Shaping an antibody Fv against Lysinibacillus filamentous hemagglutinin

This site on Lysinibacillus filamentous hemagglutinin mixes amide-rich loops with exposed hydrophobic side chains and charges of both signs. An antibody has to cover the nonpolar surfaces while compensating the polar groups for the water they lose.

Target sequence: MDELANSGVKYNPNDVVAVTKNADGKIVWLENGNSQAGFNHILNHADEFATKGINQSQLPEFITKAVSEGKIVGYQGKGTGRPIYEINFNGQTQRVAITTGSNGFIVGANPVSIK

Starting Fv: VH: EVQLQESGPGLVQPSQSLSITCTVSGFSLNDVFVHWVRQSPGKGLEWLGVIDIEDDKSYNAAFISRLSISKDNSKSQVFFKMNSLQTNDTAIYFCVRIDIPDGLLIYWGQGTLVTVSA VL: DVLMTQTPLSLPVSLGDQASISCRSSQTLLNKYGNTFLEWYLQKPGQSPKLLIYKVSNRYSGVPDRFSGSGSGTDFTLKISRVEAADLGVYYCFQQSNSRFTFGGGTKLEIK

In silico complex, binder last:
């Protein structure tokens, strides 16, 4: 997205998978990344997402919709924790915990069960 | 300018604990992962562990029972603690910065030599 | 854990020789999406390791084109087409697939 290019953040243009804005209007983006951060890292959870009805090809859309449109319903982990977003996706209510770096890079995501 | 500097005890006796502080400058710990790597004559480079931007940690399985990594973002410091040292833990210990998009071991500290000797 | 085995452990050469270093993993490094996070580092005496190659075959900025990486699955190779004095040192392969991180045992490139 042109706004990402103009934001001054460090990113790899050829590896960008998706760009969006969070609820605060700040740019957030997903890159292919590496084994510890980004889409390749999130794919370690691909089987877990598939169990929830979210296919691997749908993950970029799901994660960006969650960050931009989702309602934060809790936090996972210590301290302030990883925000848990709730959205309707494919006709089902879904929860996903998503970590975003302070620069807007989407670091990781994991599905969260609804209880 | 990006810099990492390890500060450790130099000499440690067997069975004691090792504490190393990595002090960083020129960047914020909020946006990087920090790895710990050691180098010994017998084993070369060994990856020990990593701490991410959320303070989540992964450790080498061989060290998980005795290794703890933590950080204080406000002090620009990462802390490495390893218990129950033996003579084969004698090594140069490095902290290494990973930029999140790259995931590559680019910015290494100078390393600190830790000698475990009776 | 993923074991990384480098051969040879020592590689004596004359300046100008070609050099070839092998790295083998105990399991495939190809992830579900066709990526392989396999890297090569050179450590010269008294220095920290320096990145040469990432994602199997990509040269890092400033690395001469006489360095090339190749391989797939479990077998990887670093080649140096014409060894220079600045290339002497210990070469390490490194993997970070499957949320695990492993260095190879190292290969010392040294003068005959």

All structures and effects on binding here are computed from a model's assessment of the interface, not measured. Numbering is sequential along each chain. Antibody residues are marked VH or VL, and all others belong to the target.

At the start, VH CDR3 lies against the target's Asn34, Phe105 and Val107, with VH CDR1 reaching Ser102 and VH CDR2 meeting Arg82 and Thr99. VL CDR1 covers Asn40, Leu43 and Asp47, and both chains touch Gln36.

Round one puts methionine in place of VH Pro101, and the Fv is predicted to bind much more tightly. Proline rests against Phe105, whereas methionine also reaches Tyr11 and Trp29. A longer, flexible side chain probably suits this aromatic patch. The VH Gly103 backbone gains a hydrogen bond to Gln36, while VH Asp99 and VH Asp102 lose their salt bridges to Lys10. This becomes the parent sequence.

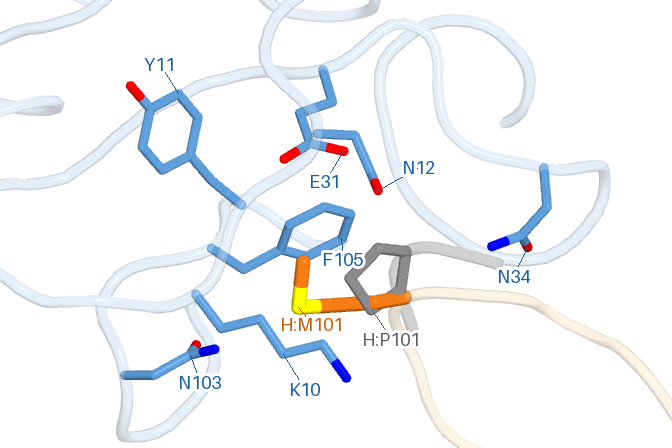
Methionine (orange) in place of VH Pro101 (gray), with target residues including Tyr11 and Phe105 in blue. Only one of the repeated predictions is pictured each time, with dashes for its possible hydrogen bonds; a bond that most other predictions lack is treated as absent in the text.

With glutamine in place of VH Met101, round two leaves predicted binding about the same. Glutamine keeps Phe105 but trades the other aromatic contacts for hydrogen bonds to Asn103 and the Lys10 backbone, and its own backbone bonds to Asn34. Polar contacts apparently can compensate here. Methionine stays.

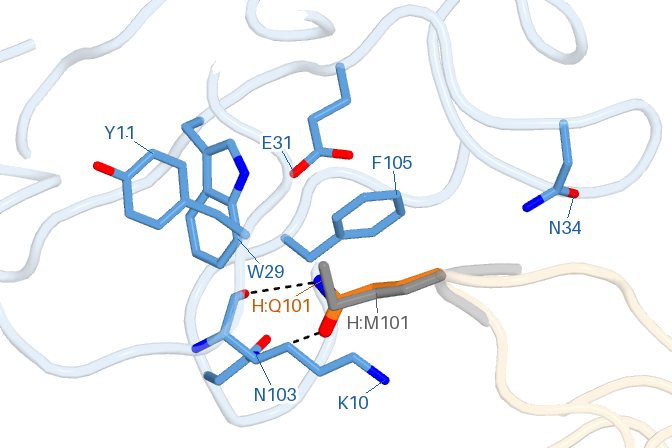
Glutamine in place of VH Met101, near target Lys10, Asn103 and Phe105.

Round three combines glutamate in place of VH Gly103 with threonine in place of VL Asn35, and the variant is predicted to bind far more weakly. The original residues hydrogen-bond to Gln36 and Asn40, respectively. The new complex cannot be placed reliably, so no contacts explain the loss, and both mutations are dropped.

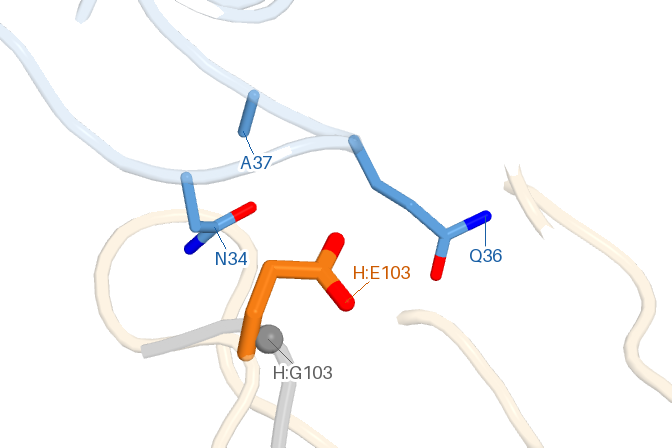
Glutamate in place of VH Gly103, with target Asn34, Gln36 and Ala37.

In round four, glutamine in place of VH His35 and glutamate in place of VH Ile98 give much weaker predicted binding. The histidine's hydrogen bond to Gln36 disappears, as does that from VH Gly103, although the glutamate makes one where isoleucine hardly reached. Burying a carboxylate may cost more than that bond returns, but the two mutations are not separated.

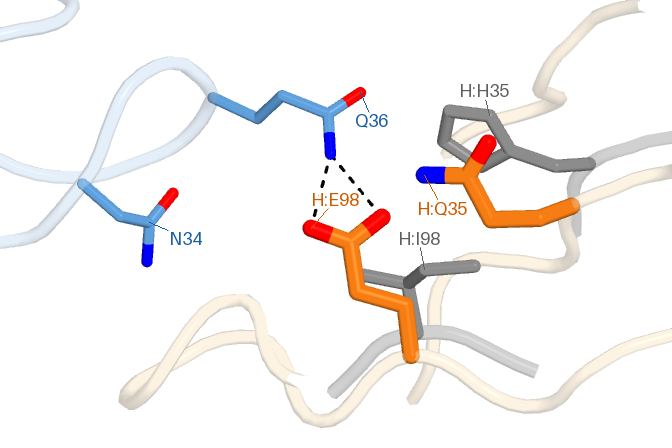
Glutamine in place of VH His35 and glutamate in place of VH Ile98, near target Asn34 and Gln36.

Round five brings isoleucine in place of VH Phe33 and proline in place of VH Met101. This Fv is predicted to bind far more weakly. Isoleucine still meets Gln36, while proline touches Glu31 and Phe105 but gives up Tyr11 and Trp29. Given round one, the proline probably accounts for much of the loss.

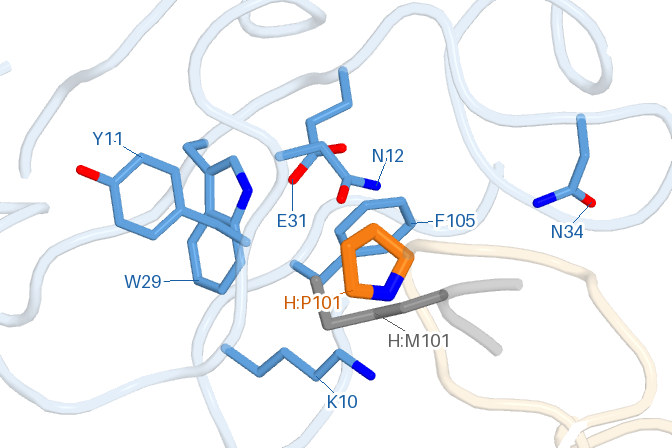
Proline in place of VH Met101, near target Tyr11, Trp29 and Phe105.

Tyrosine in place of VH Gly103 and phenylalanine in place of VL Tyr33 make up round six, and predicted binding falls sharply. The Fv shifts: the new tyrosine lies on Gly33 and Asn34, and the phenylalanine sits by Asn32, Phe39 and Asn40, away from Leu43 and Gln56. Hydrogen bonds from VH Ile100 to Asn34 and VL Asn35 to Asn40 break, and new salt bridges do not compensate. With round three, this suggests little room for a side chain at VH 103, though neither round isolates it.

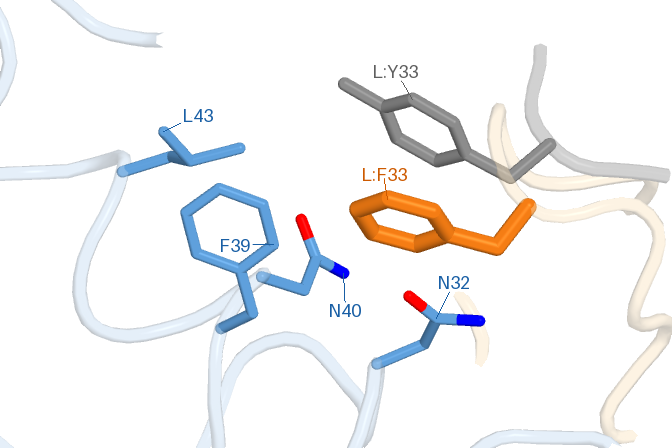
Phenylalanine in place of VL Tyr33, with the old binder laid onto the new pose, near target Phe39, Asn40 and Leu43.

Round seven, with asparagine in place of VH Glu54 and aspartate in place of VH Met101, yields an Fv predicted to bind more weakly. Asparagine keeps the hydrogen bond to Thr99 but loses the salt bridge to Arg82. Aspartate pairs with Lys10 but leaves Tyr11 and Trp29. Either mutation could be responsible.

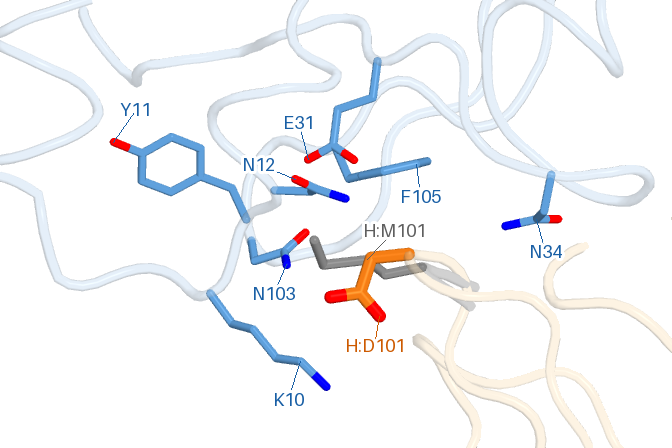
Aspartate in place of VH Met101, near target Lys10, Tyr11 and Phe105.

Round eight sets glutamine in place of VH Glu54 and arginine in place of VL Lys32. The result is predicted to bind more tightly and becomes the parent sequence. Glutamine still lies against Arg82 and Thr99, without the salt bridge or hydrogen bond, and arginine preserves the pairing with Asp47. VH Asp31 picks up Gly101, but these contacts do not readily explain the gain.

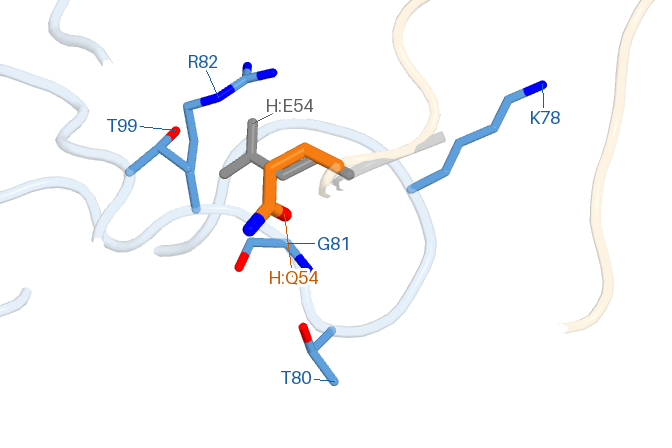
Glutamine in place of VH Glu54, near target Arg82 and Thr99.

For round nine, histidine in place of VH Phe33 and leucine in place of VL Tyr33 leave predicted binding essentially unchanged. Histidine loses Val107 but bonds to the Gln36 backbone. Leucine gives up Gln56, keeps Leu43 and adds Phe39 and Asn40. Gains and losses may cancel, and the parent sequence stands.

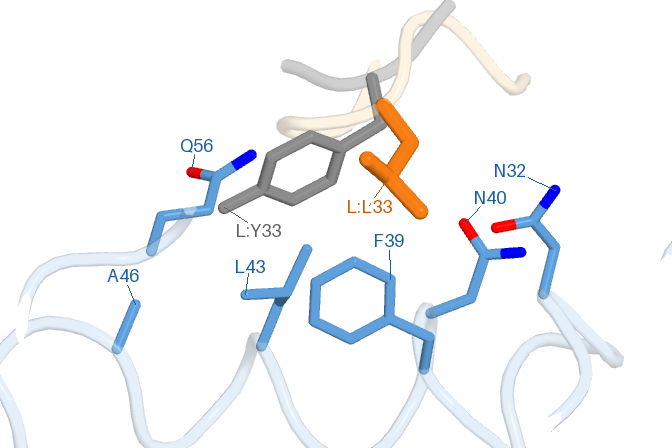
Leucine in place of VL Tyr33, near target Phe39, Leu43 and Gln56.

Round ten pairs leucine in place of VH Ile53 with leucine in place of VL Tyr33, and the Fv is predicted to bind more tightly. VH Leu53 keeps Thr99 and extends to Val107. VL Leu33 settles as before, again with VL Asn31 bonding to Asn40 and VL Arg32 leaning on Leu43. Better nonpolar fit is a plausible cause, though neither leucine is tested alone. Both enter the parent sequence.

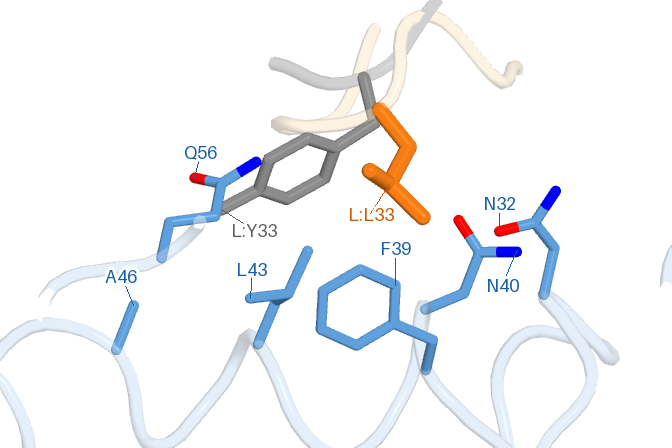
Leucine in place of VL Tyr33, near target Phe39, Asn40 and Leu43.

With valine in place of VH Asp31 and tyrosine in place of VL Phe101, the round eleven variant is predicted to bind more weakly. Valine loses the aspartate's hydrogen bonds to the side chain and backbone of Ser102, and VH Asp55 lets go of Lys78. Tyrosine still meets Gln36, so suspicion falls mainly on the valine.

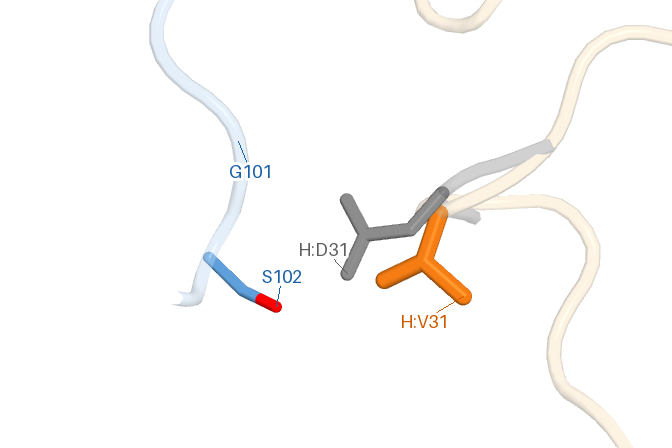
Valine in place of VH Asp31, beside target Gly101 and Ser102.

Round twelve has only glutamine in place of VL Phe37, and predicted binding weakens. The ring lies across Asn34, Ser35 and Asn40, whereas glutamine merely grazes this surface. A new hydrogen bond from VL Ser99 to the Ser35 backbone does not make up for it. Even this polar stretch seems to prefer a broad, flat partner.

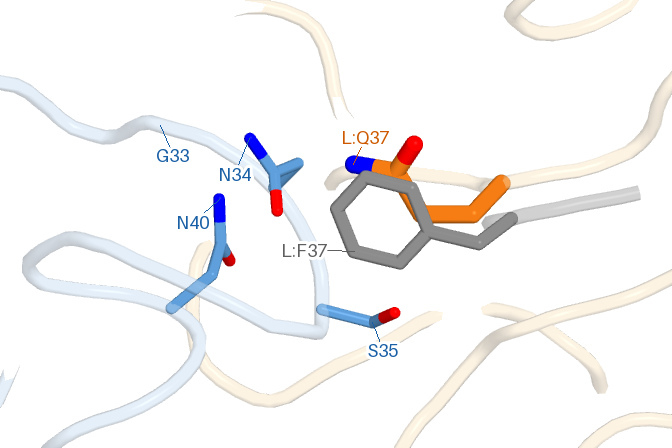
Glutamine in place of VL Phe37, near target Asn34, Ser35 and Asn40.

Round thirteen introduces glutamine in place of VH Phe33 and asparagine in place of VH Val50, giving an Fv predicted to bind more weakly. Glutamine holds Gln36 but loses Ala37, while asparagine, like valine, scarcely reaches Gln36. VH CDR2 also loses contact with Lys78 and Gly81. Removing the ring may matter, but the asparagine could contribute too.

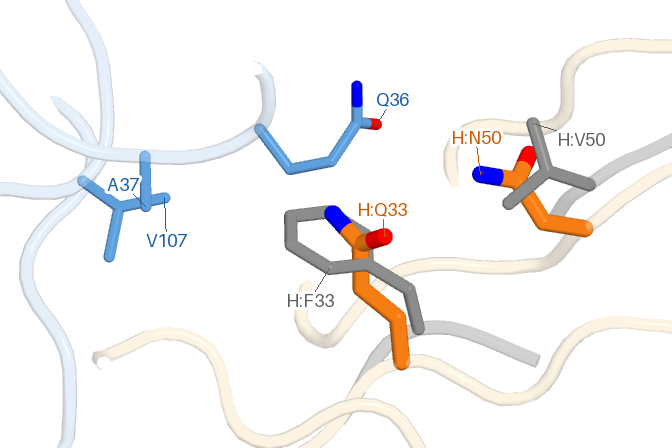
Glutamine in place of VH Phe33 and asparagine in place of VH Val50, near target Gln36, Ala37 and Val107.

Lysine in place of VL Arg32, in round fourteen, makes little difference to predicted binding. Lysine still lies along Leu43 and Ala46, but the salt bridge to Asp47 goes, as does that between VH Asp55 and Lys78. Neither bridge therefore looks essential. Arginine stays.

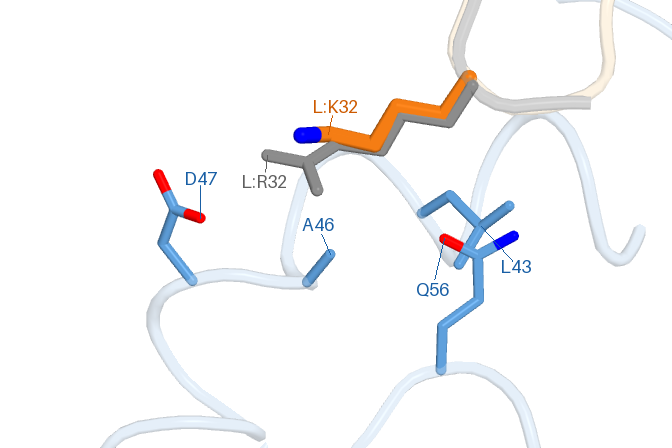
Lysine in place of VL Arg32, near target Leu43, Ala46 and Asp47.

Round fifteen puts glutamate in place of VH Asp102, and the Fv is predicted to bind about as tightly as before. Both acids only brush Asn34, so the extra methylene apparently finds nothing to do. The mutation is not kept.

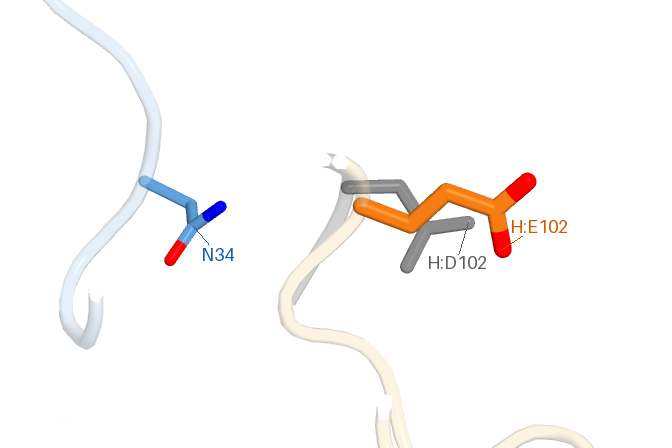
Glutamate in place of VH Asp102, beside target Asn34.

The best design is the parent sequence from round ten, predicted to bind much more tightly than the starting Fv, with a confidently modelled interface. It carries VH Leu53, VH Gln54, VH Met101, VL Arg32 and VL Leu33.

Final Fv: VH: EVQLQESGPGLVQPSQSLSITCTVSGFSLNDVFVHWVRQSPGKGLEWLGVIDLQDDKSYNAAFISRLSISKDNSKSQVFFKMNSLQTNDTAIYFCVRIDIMDGLLIYWGQGTLVTVSA VL: DVLMTQTPLSLPVSLGDQASISCRSSQTLLNRLGNTFLEWYLQKPGQSPKLLIYKVSNRYSGVPDRFSGSGSGTDFTLKISRVEAADLGVYYCFQQSNSRFTFGGGTKLEIK

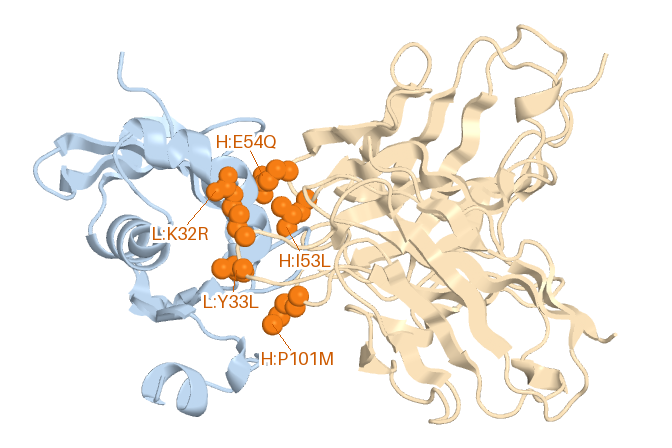
The final complex, with the target in pale blue, the Fv in pale orange and side chains that differ from the start as orange spheres.

Against this target, the predictions most clearly favor a long, flexible, uncharged side chain at VH 101, methionine or glutamine, joining VH Ile100 on Phe105. They favor an aromatic ring at VL 37 over Asn34, Ser35 and Asn40. Paired mutations point, less firmly, to a ring at VH 33 beside Gln36, leucines at VH 53 and VL 33 against Val107 and Leu43, glutamine at VH 54 along Arg82, and aspartate at VH 31 bonding to Ser102. Arginine or lysine serves at VL 32.

They also favor leaving VH His35, VH Ile98, VH Gly103 and VL Asn35 intact around Gln36 and Asn40. The things to avoid are proline at VH 101 and, probably, bulk at VH 103 or charge at VH 98. Salt bridges are a poor guide to predicted binding here, and close fit seems to count for more.